Binder design against holo-[acyl-carrier-protein] synthase

This site on holo-[acyl-carrier-protein] synthase from Lactobacillales poses a mixed chemical problem. Much of it is loop, where prolines and small hydrophobic side chains lie among exposed backbone groups, with charged residues nearby. A binder has to cover the nonpolar surface without leaving polar groups buried and unpaired. All structures and binding effects described here come from a structure prediction model, and none from an experiment.

Target sequence: MIIGHGIDLQEIAPIKATYQKNPRFAAKVLTAKELELFSSLKGKKQIEFLAGRWSAKEAFSKALGTGIGPVTFQDMEILRDKRGAPYVSKSPVPAKIWLSISHSGNFVQASVILEEDNESKSS

Starting design, a helical minibinder of 65 residues: QSIYDRARELLDRVKELLKRTKSPRDIRYLERMKTMLEALINKPEVPEQAVRVFERLFEDAKRRQ

Predicted complex (target, then binder):
């Protein structure tokens, strides 16, 4: 059963400006493992990565209904699988999480669906 | 019943379940749920959507016991 849904549409330029003014912004948004991936990127791709993870975590907070505050940027970790697709490696909730991140031009968008985790019912 | 009362009741239920939860993974999730609910209750206005989502997550956690 779907228990929550959230989307976020984010301009990349404000994220870039915030990062350029204060590089510590990246460490505030990204987990240590995400920061490693971020650091391996350069230029436009690096900023798109940061904006994408920001947007994904905002969408997650909306799917929970809390917004950022009760849930933090460090509660969620999004890594890449073998195909380079994003997947959630850490979450503060035991729900199944469906995540999509897309960007076009000056914008990034994320969609998060929370689904009931049926694993506990197998007996 | 007000949405605030529902959130407080849920928080109490989370605390009670924690007392008898043994799995480290389940303890971690319930402890995090507890702190998120505490933060929600301290907001000027408690979002009904968040309470509904956490109620559902709690029922799933309870079924694992």
């Amino acid at each position: 059963m779907i228990i929550g849904h959230g989307i976020d549409l984010q301009e990349i330029a404000p994220i870039k400006a915030t990062y350029q003014k204060n590089p510590r912004f990246a460490a505030k948004v990204l987990t240590a493992k995400e920061l490693e991936l971020f650091s391996s990127l350069k230029g436009k791709k690096q900023i798109e990565f940061l904006a994408g993870r920001w947007s994904a975590k905002e969408a997650f907070s909306k799917a929970l209904g809390t917004g950022i505050g009760p849930v933090t940027f460090q509660d969620m970790e999004i890594l890449r699988d073998k195909r380079g697709a994003p997947y959630v490696s850490k979450s503060p909730v035991p729900a199944k999480i469906w995540l999509s991140i897309s960007h076009s031009g000056n914008f990034v968008q994320a969609s998060v669906i929370l689904e009931e985790d049926n694993e506990s019912k197998s007996s | 019943q007000s949405i605030y009362d529902r959130a407080r009741e849920l928080l109490d239920r989370v605390k009670e379940l924690l007392k008898r939860t043994k799995s480290p993974r389940d303890i971690r999730y319930l402890e995090r749920m507890k702190t998120m609910l505490e933060a929600l209750i301290n907001k000027p206005e408690v979002p009904e959507q968040a309470v509904r989502v956490f109620e559902r997550l709690f029922e799933d956690a309870k079924r694992r016991q």

Each variant is made from the best design so far, called the reference, and is compared with it. Swaps are always in the binder, and target residues are marked as such.

1. L40Q replaces a helix 2 leucine that rests against target T66 and P70. The variant ranks far lower than the starting design and has no reliable pose. A polar amide is probably a poor cover for the threonine methyl and proline ring.

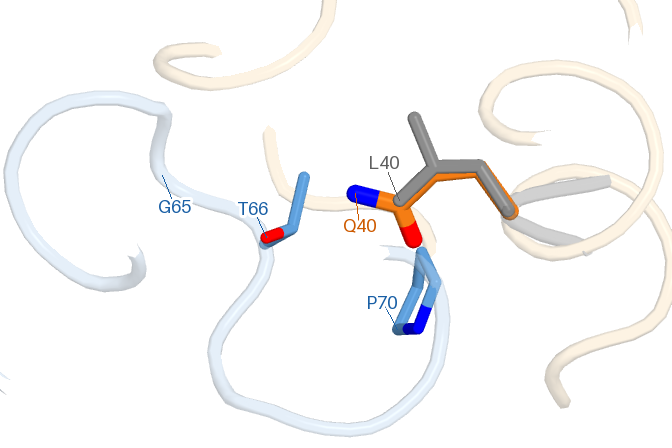
L40Q overlaid on the reference pose near target G65, T66 and P70, with the old side chain gray, the new one orange and target residues blue. Here and below, any dashes link polar atoms that lie close in one sampled model; a bond that most other predictions lack is treated as absent in the text.

2. Y29M+R64Y changes a helix 2 tyrosine lying across target P92, V93 and P94, and a helix 3 arginine salt-bridged to target D117. The pair is predicted to destabilize the complex greatly, leaving the binder's placement uncertain. Loss of the ring, the charge or both could be responsible.

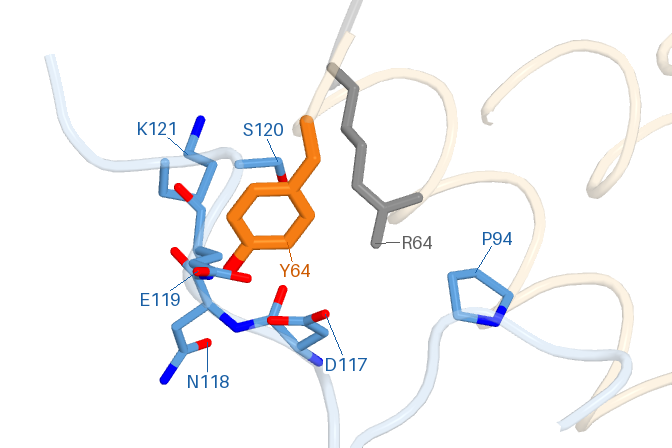
R64Y on the reference pose, beside target P94 and D117 through K121.

3. M36I+Q49E alters a helix 2 methionine touching target V71 and P92, and a helix 3 glutamine that hydrogen-bonds to the backbone of target K62 and meets target G65. It ranks far lower, with no dependable pose. Isoleucine branches close to the helix backbone and glutamate lacks the amide's hydrogen-bond donor, so either could contribute.

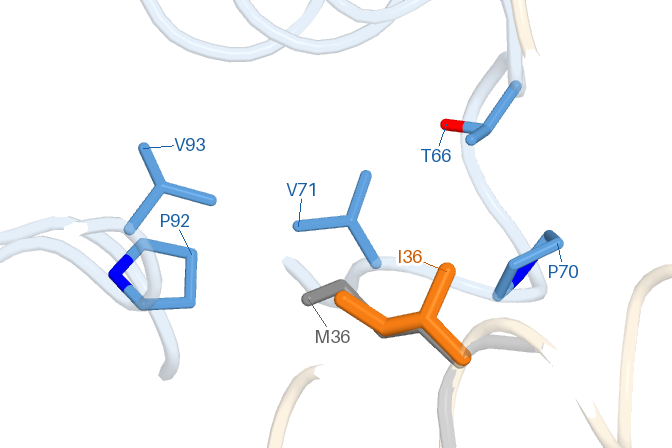
M36I on the reference pose, among target P70, V71, P92 and V93.

4. A50Q lengthens a helix 3 alanine that sits against target G65 and T66. The prediction is a strongly destabilized complex of unclear geometry. The helix seems to approach this loop too closely to admit glutamine.

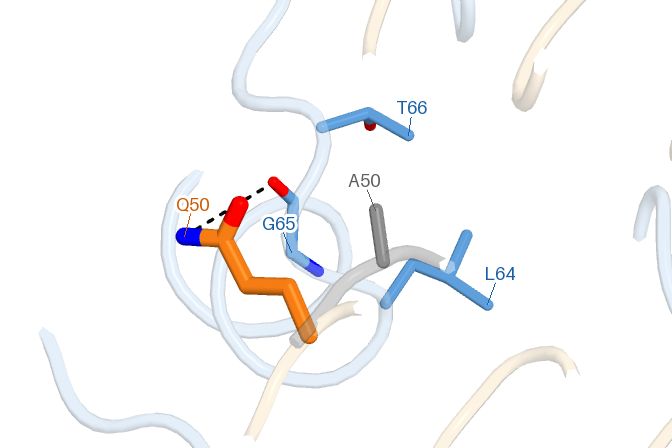
A50Q beside target L64, G65 and T66.

5. Y29L+A50G exchanges the ring over target P92, V93 and P94 for leucine and removes the methyl facing target G65 and T66. The variant ranks far lower and cannot be placed with confidence. Both swaps give up packing surface, and glycine may also loosen helix 3, but their effects cannot be separated.

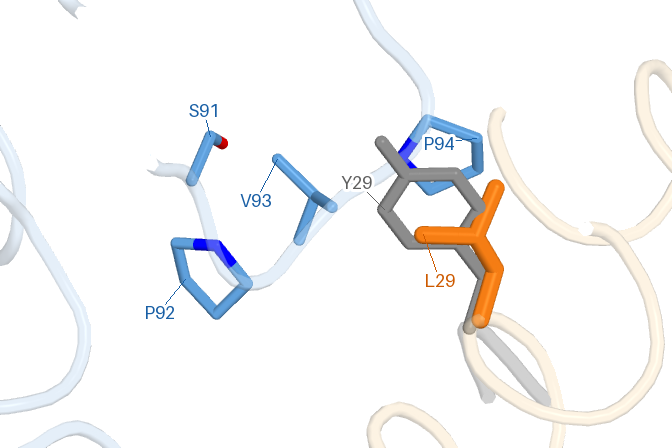
Y29L beside target S91, P92, V93 and P94.

6. Y29V changes only the tyrosine spanning target P92, V93 and P94. This is predicted to destabilize the complex severely, and no clear pose emerges. Valine is probably too short to cover a stretch whose prolines suit a flat aromatic face.

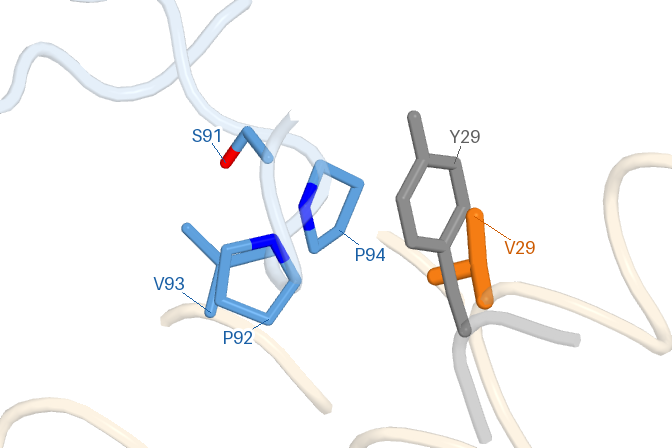
Y29V with the target segment from S91 to P94.

7. Q49I puts a hydrocarbon in place of the amide that bonds to the backbone of target K62 and lies against target G65. It ranks far lower, with its contacts unresolved. Isoleucine cannot supply that hydrogen bond, which is a likely cause.

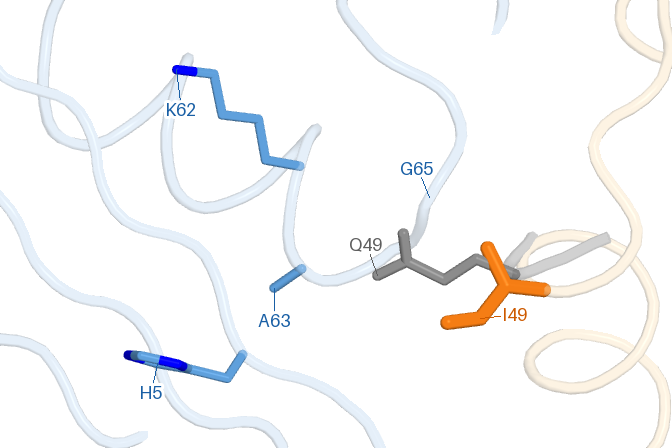
Q49I near target H5, K62, A63 and G65.

8. F54M replaces a helix 3 phenylalanine in contact with target T66. The swap is predicted to stabilize the complex greatly, and this variant becomes the reference. M54 only grazes target L64 and T66, while binder M36 loses its close contact with target V71, so added packing does not explain the gain. A flexible side chain may relieve crowding caused by the rigid ring.

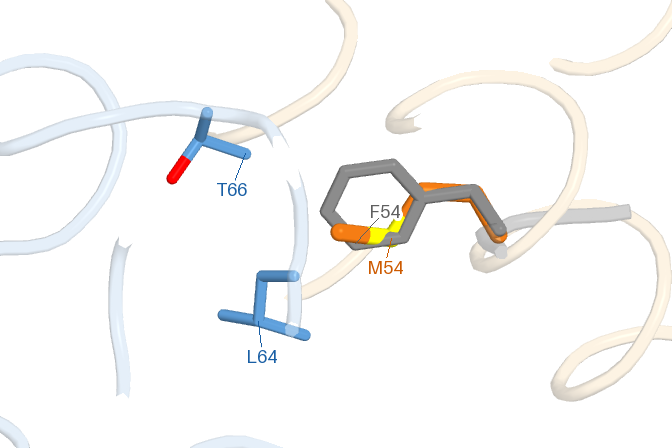
F54M beside target L64 and T66.

9. L57V shortens a helix 3 leucine that touches target I3 and V93. The variant ranks far lower than the F54M reference. The pose shifts, V57 meets target V93 and P94 but leaves target I3, and binder R56 loses its salt bridge to target E116. Leucine's reach probably helps hold the helix in position.

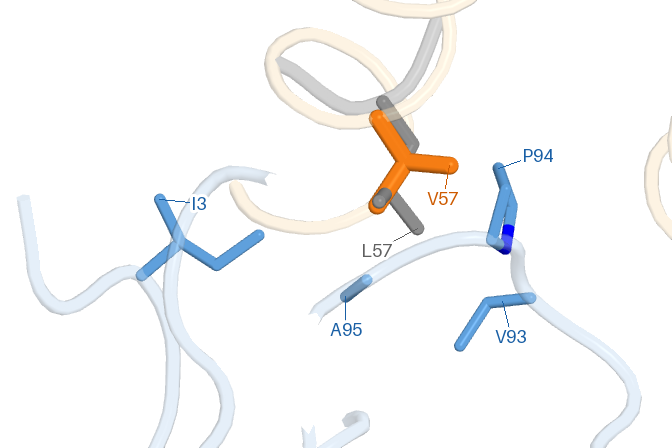
L57V among target I3, V93, P94 and A95.

10. P47Q changes a loop proline that just brushes target G65. Strong destabilization of the complex is predicted, without a trustworthy pose. So slight a contact does not account for this; proline may instead shape the loop leading into helix 3.

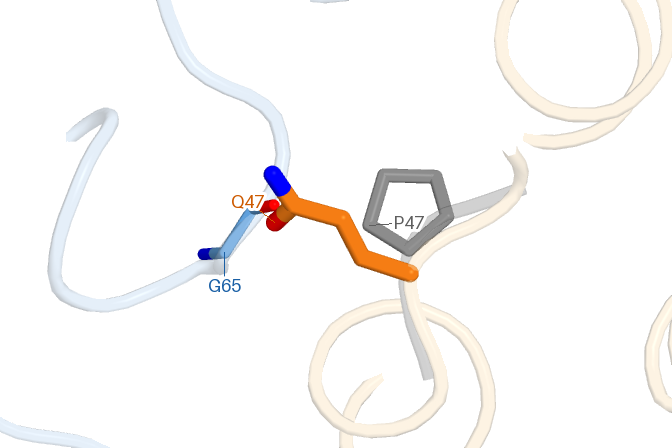
P47Q on the reference pose, near target G65.

11. A50Y places an aromatic ring where alanine meets target G65 and T66. It ranks far lower and has no well-defined placement. As with glutamine, lack of room is the likely reason.

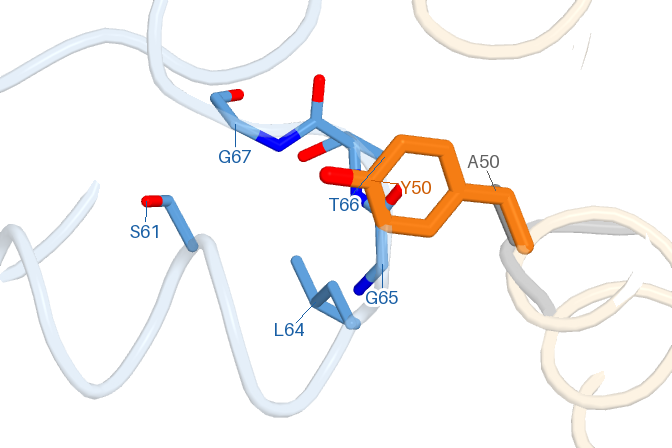
A50Y on the reference pose, with target S61 and L64 through G67.

12. M36L+A50F swaps the methionine, now in light contact with target P70, V71, P92 and V93, and the alanine against target G65 and T66. Together they are predicted to destabilize the complex sharply, and the pose is uncertain. Crowding at binder position 50 would fit the single swaps there, though leucine's share is unknown.

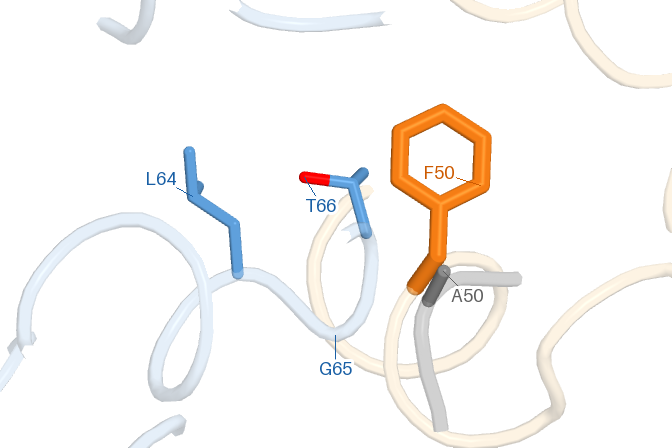
A50F facing target L64, G65 and T66.

13. L57M substitutes an unbranched chain for the leucine bridging target I3 and V93. The result ranks far lower, with no reliable contacts to inspect. Taken with L57V, this suggests that leucine's shape matters as well as its hydrophobicity.

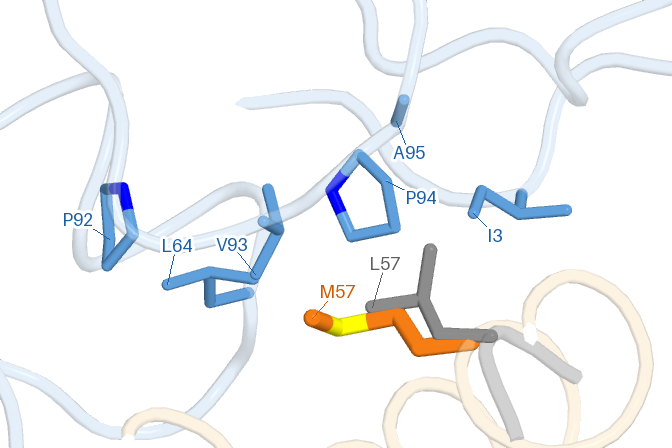
L57M on the reference pose, among target I3, L64 and P92 through A95.

14. R56I+R63Q replaces two helix 3 arginines that both form salt bridges with target E116; R56 also lies against target M1 and I3. The variant ranks higher and becomes the reference, carrying both swaps forward with F54M. I56 sits against target I3 and E116, while Q63 skims target K121. Compact nonpolar packing may be worth more here than flexible ion pairs, but neither swap can be credited alone.

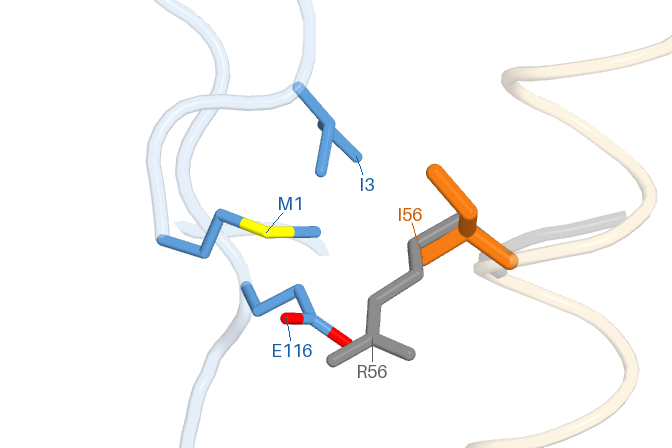
R56I beside target M1, I3 and E116.

15. R32A+Q63F truncates a helix 2 arginine that hydrogen-bonds to the backbone of target P70, pairs with target D75 and leans on target P92. It also replaces the glutamine skimming target K121. The combination is predicted to destabilize the complex heavily and yields no convincing pose. Losing the arginine's interactions is a plausible cause, although phenylalanine may contribute.

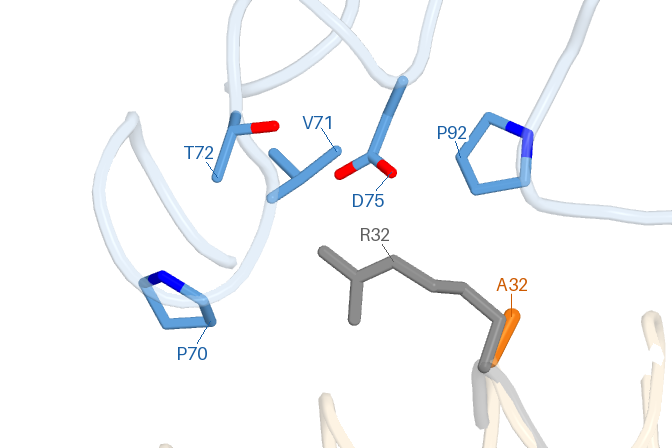
R32A on the reference pose, near target P70, V71, T72, D75 and P92.

16. A39E+A50L enlarges two alanines, the first on helix 2 against target P70 and the second against target G65 and T66. This variant ranks far lower, its placement unresolved. A charge beside the proline, bulk beside the glycine, or both may be at fault.

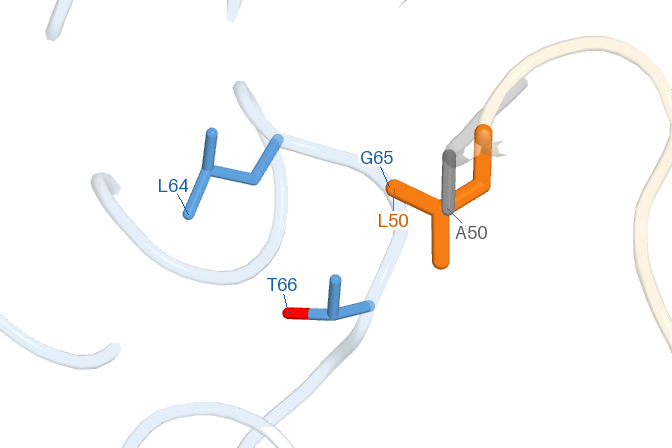
A50L on the reference pose, facing target L64, G65 and T66.

17. M36W introduces an indole where methionine lightly touches target P70, V71, P92 and V93. A large destabilization of the complex is predicted. W36 presses against all of these residues and hydrogen-bonds to the backbone of target P70. However, binder R32 moves its backbone hydrogen bond from target P70 to target P92, and binder Y29 loses its packing with target P92 and V93. Tryptophan appears to gain its contacts at its neighbors' expense.

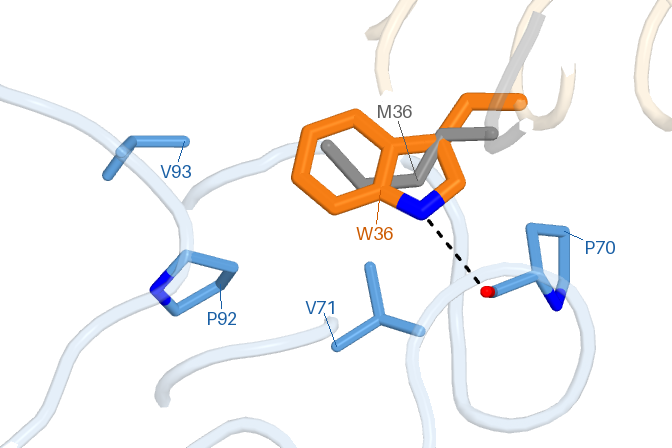
M36W among target P70, V71, P92 and V93.

18. Y29F+A39S removes the hydroxyl from the ring over target P92, V93 and P94, and adds one to the alanine at target P70. The pair ranks lower. F29 keeps target V93 and P94 but loses target P92, and S39 still meets target P70. The cost may come from reduced loop coverage or from a polar group against proline.

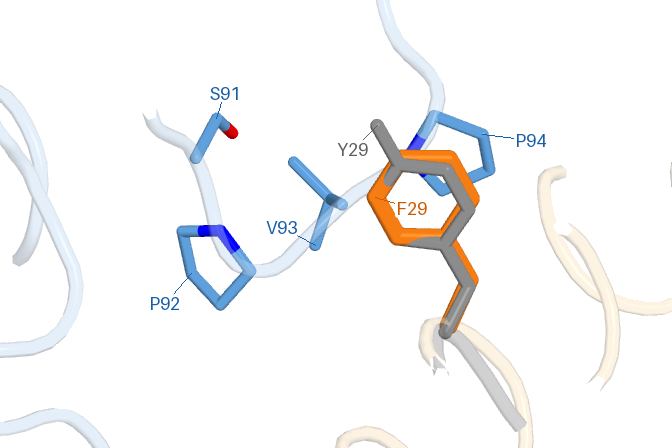
Y29F beside target S91, P92, V93 and P94.

19. Q49S+A50I changes the glutamine, now hydrogen-bonded to the backbone of target K62 and A63 and touching target G65, and the alanine against target G65 and T66. The swaps are predicted to destabilize the complex greatly, leaving no settled pose. Serine may be too short to reach the backbone, and isoleucine too bulky for the gap.

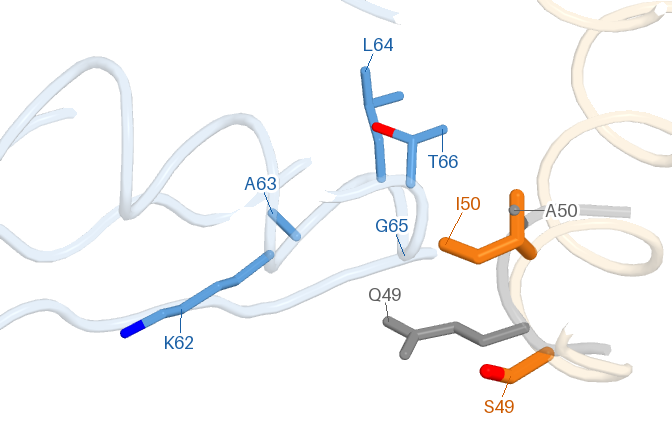
Q49S+A50I on the reference pose, along target K62 through T66.

The best design overall is variant 14, which carries F54M+R56I+R63Q. It ranks far higher than the start, and its interface is predicted with confidence.

Final sequence: QSIYDRARELLDRVKELLKRTKSPRDIRYLERMKTMLEALINKPEVPEQAVRVMEILFEDAKQRQ

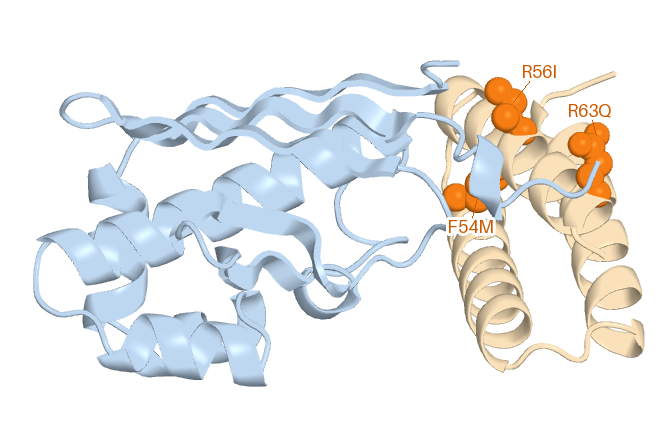
The final complex, with the target pale blue, the binder pale orange and side chains that differ from the start as orange spheres.

On binder helix 2, the predictions favor coverage of the target's proline-bearing loops. Y29 lays an aromatic ring across target P92 to P94, while small A39 and hydrophobic L40 cover target P70. R32 links the backbone of target P70 to target D75. The evidence for A39 and R32 comes only from paired swaps.

On binder helix 3, they favor a glutamine at 49 to hydrogen-bond with the target backbone, alanine at 50 against target G65 and T66, and leucine at 57 between target I3 and V93. Flexible methionine is strongly preferred to phenylalanine at 54. Isoleucine at 56 and glutamine at 63 together rank above two arginines, despite the nearby charge of target E116.

The predictions argue against bulk at binder position 50, tryptophan at 36, a polar amide at 40, a short side chain at 29 and loss of the loop proline at 47. Overall they favor side chains that fit the available space and leave neighboring interactions intact, even over larger ones that touch more of the target.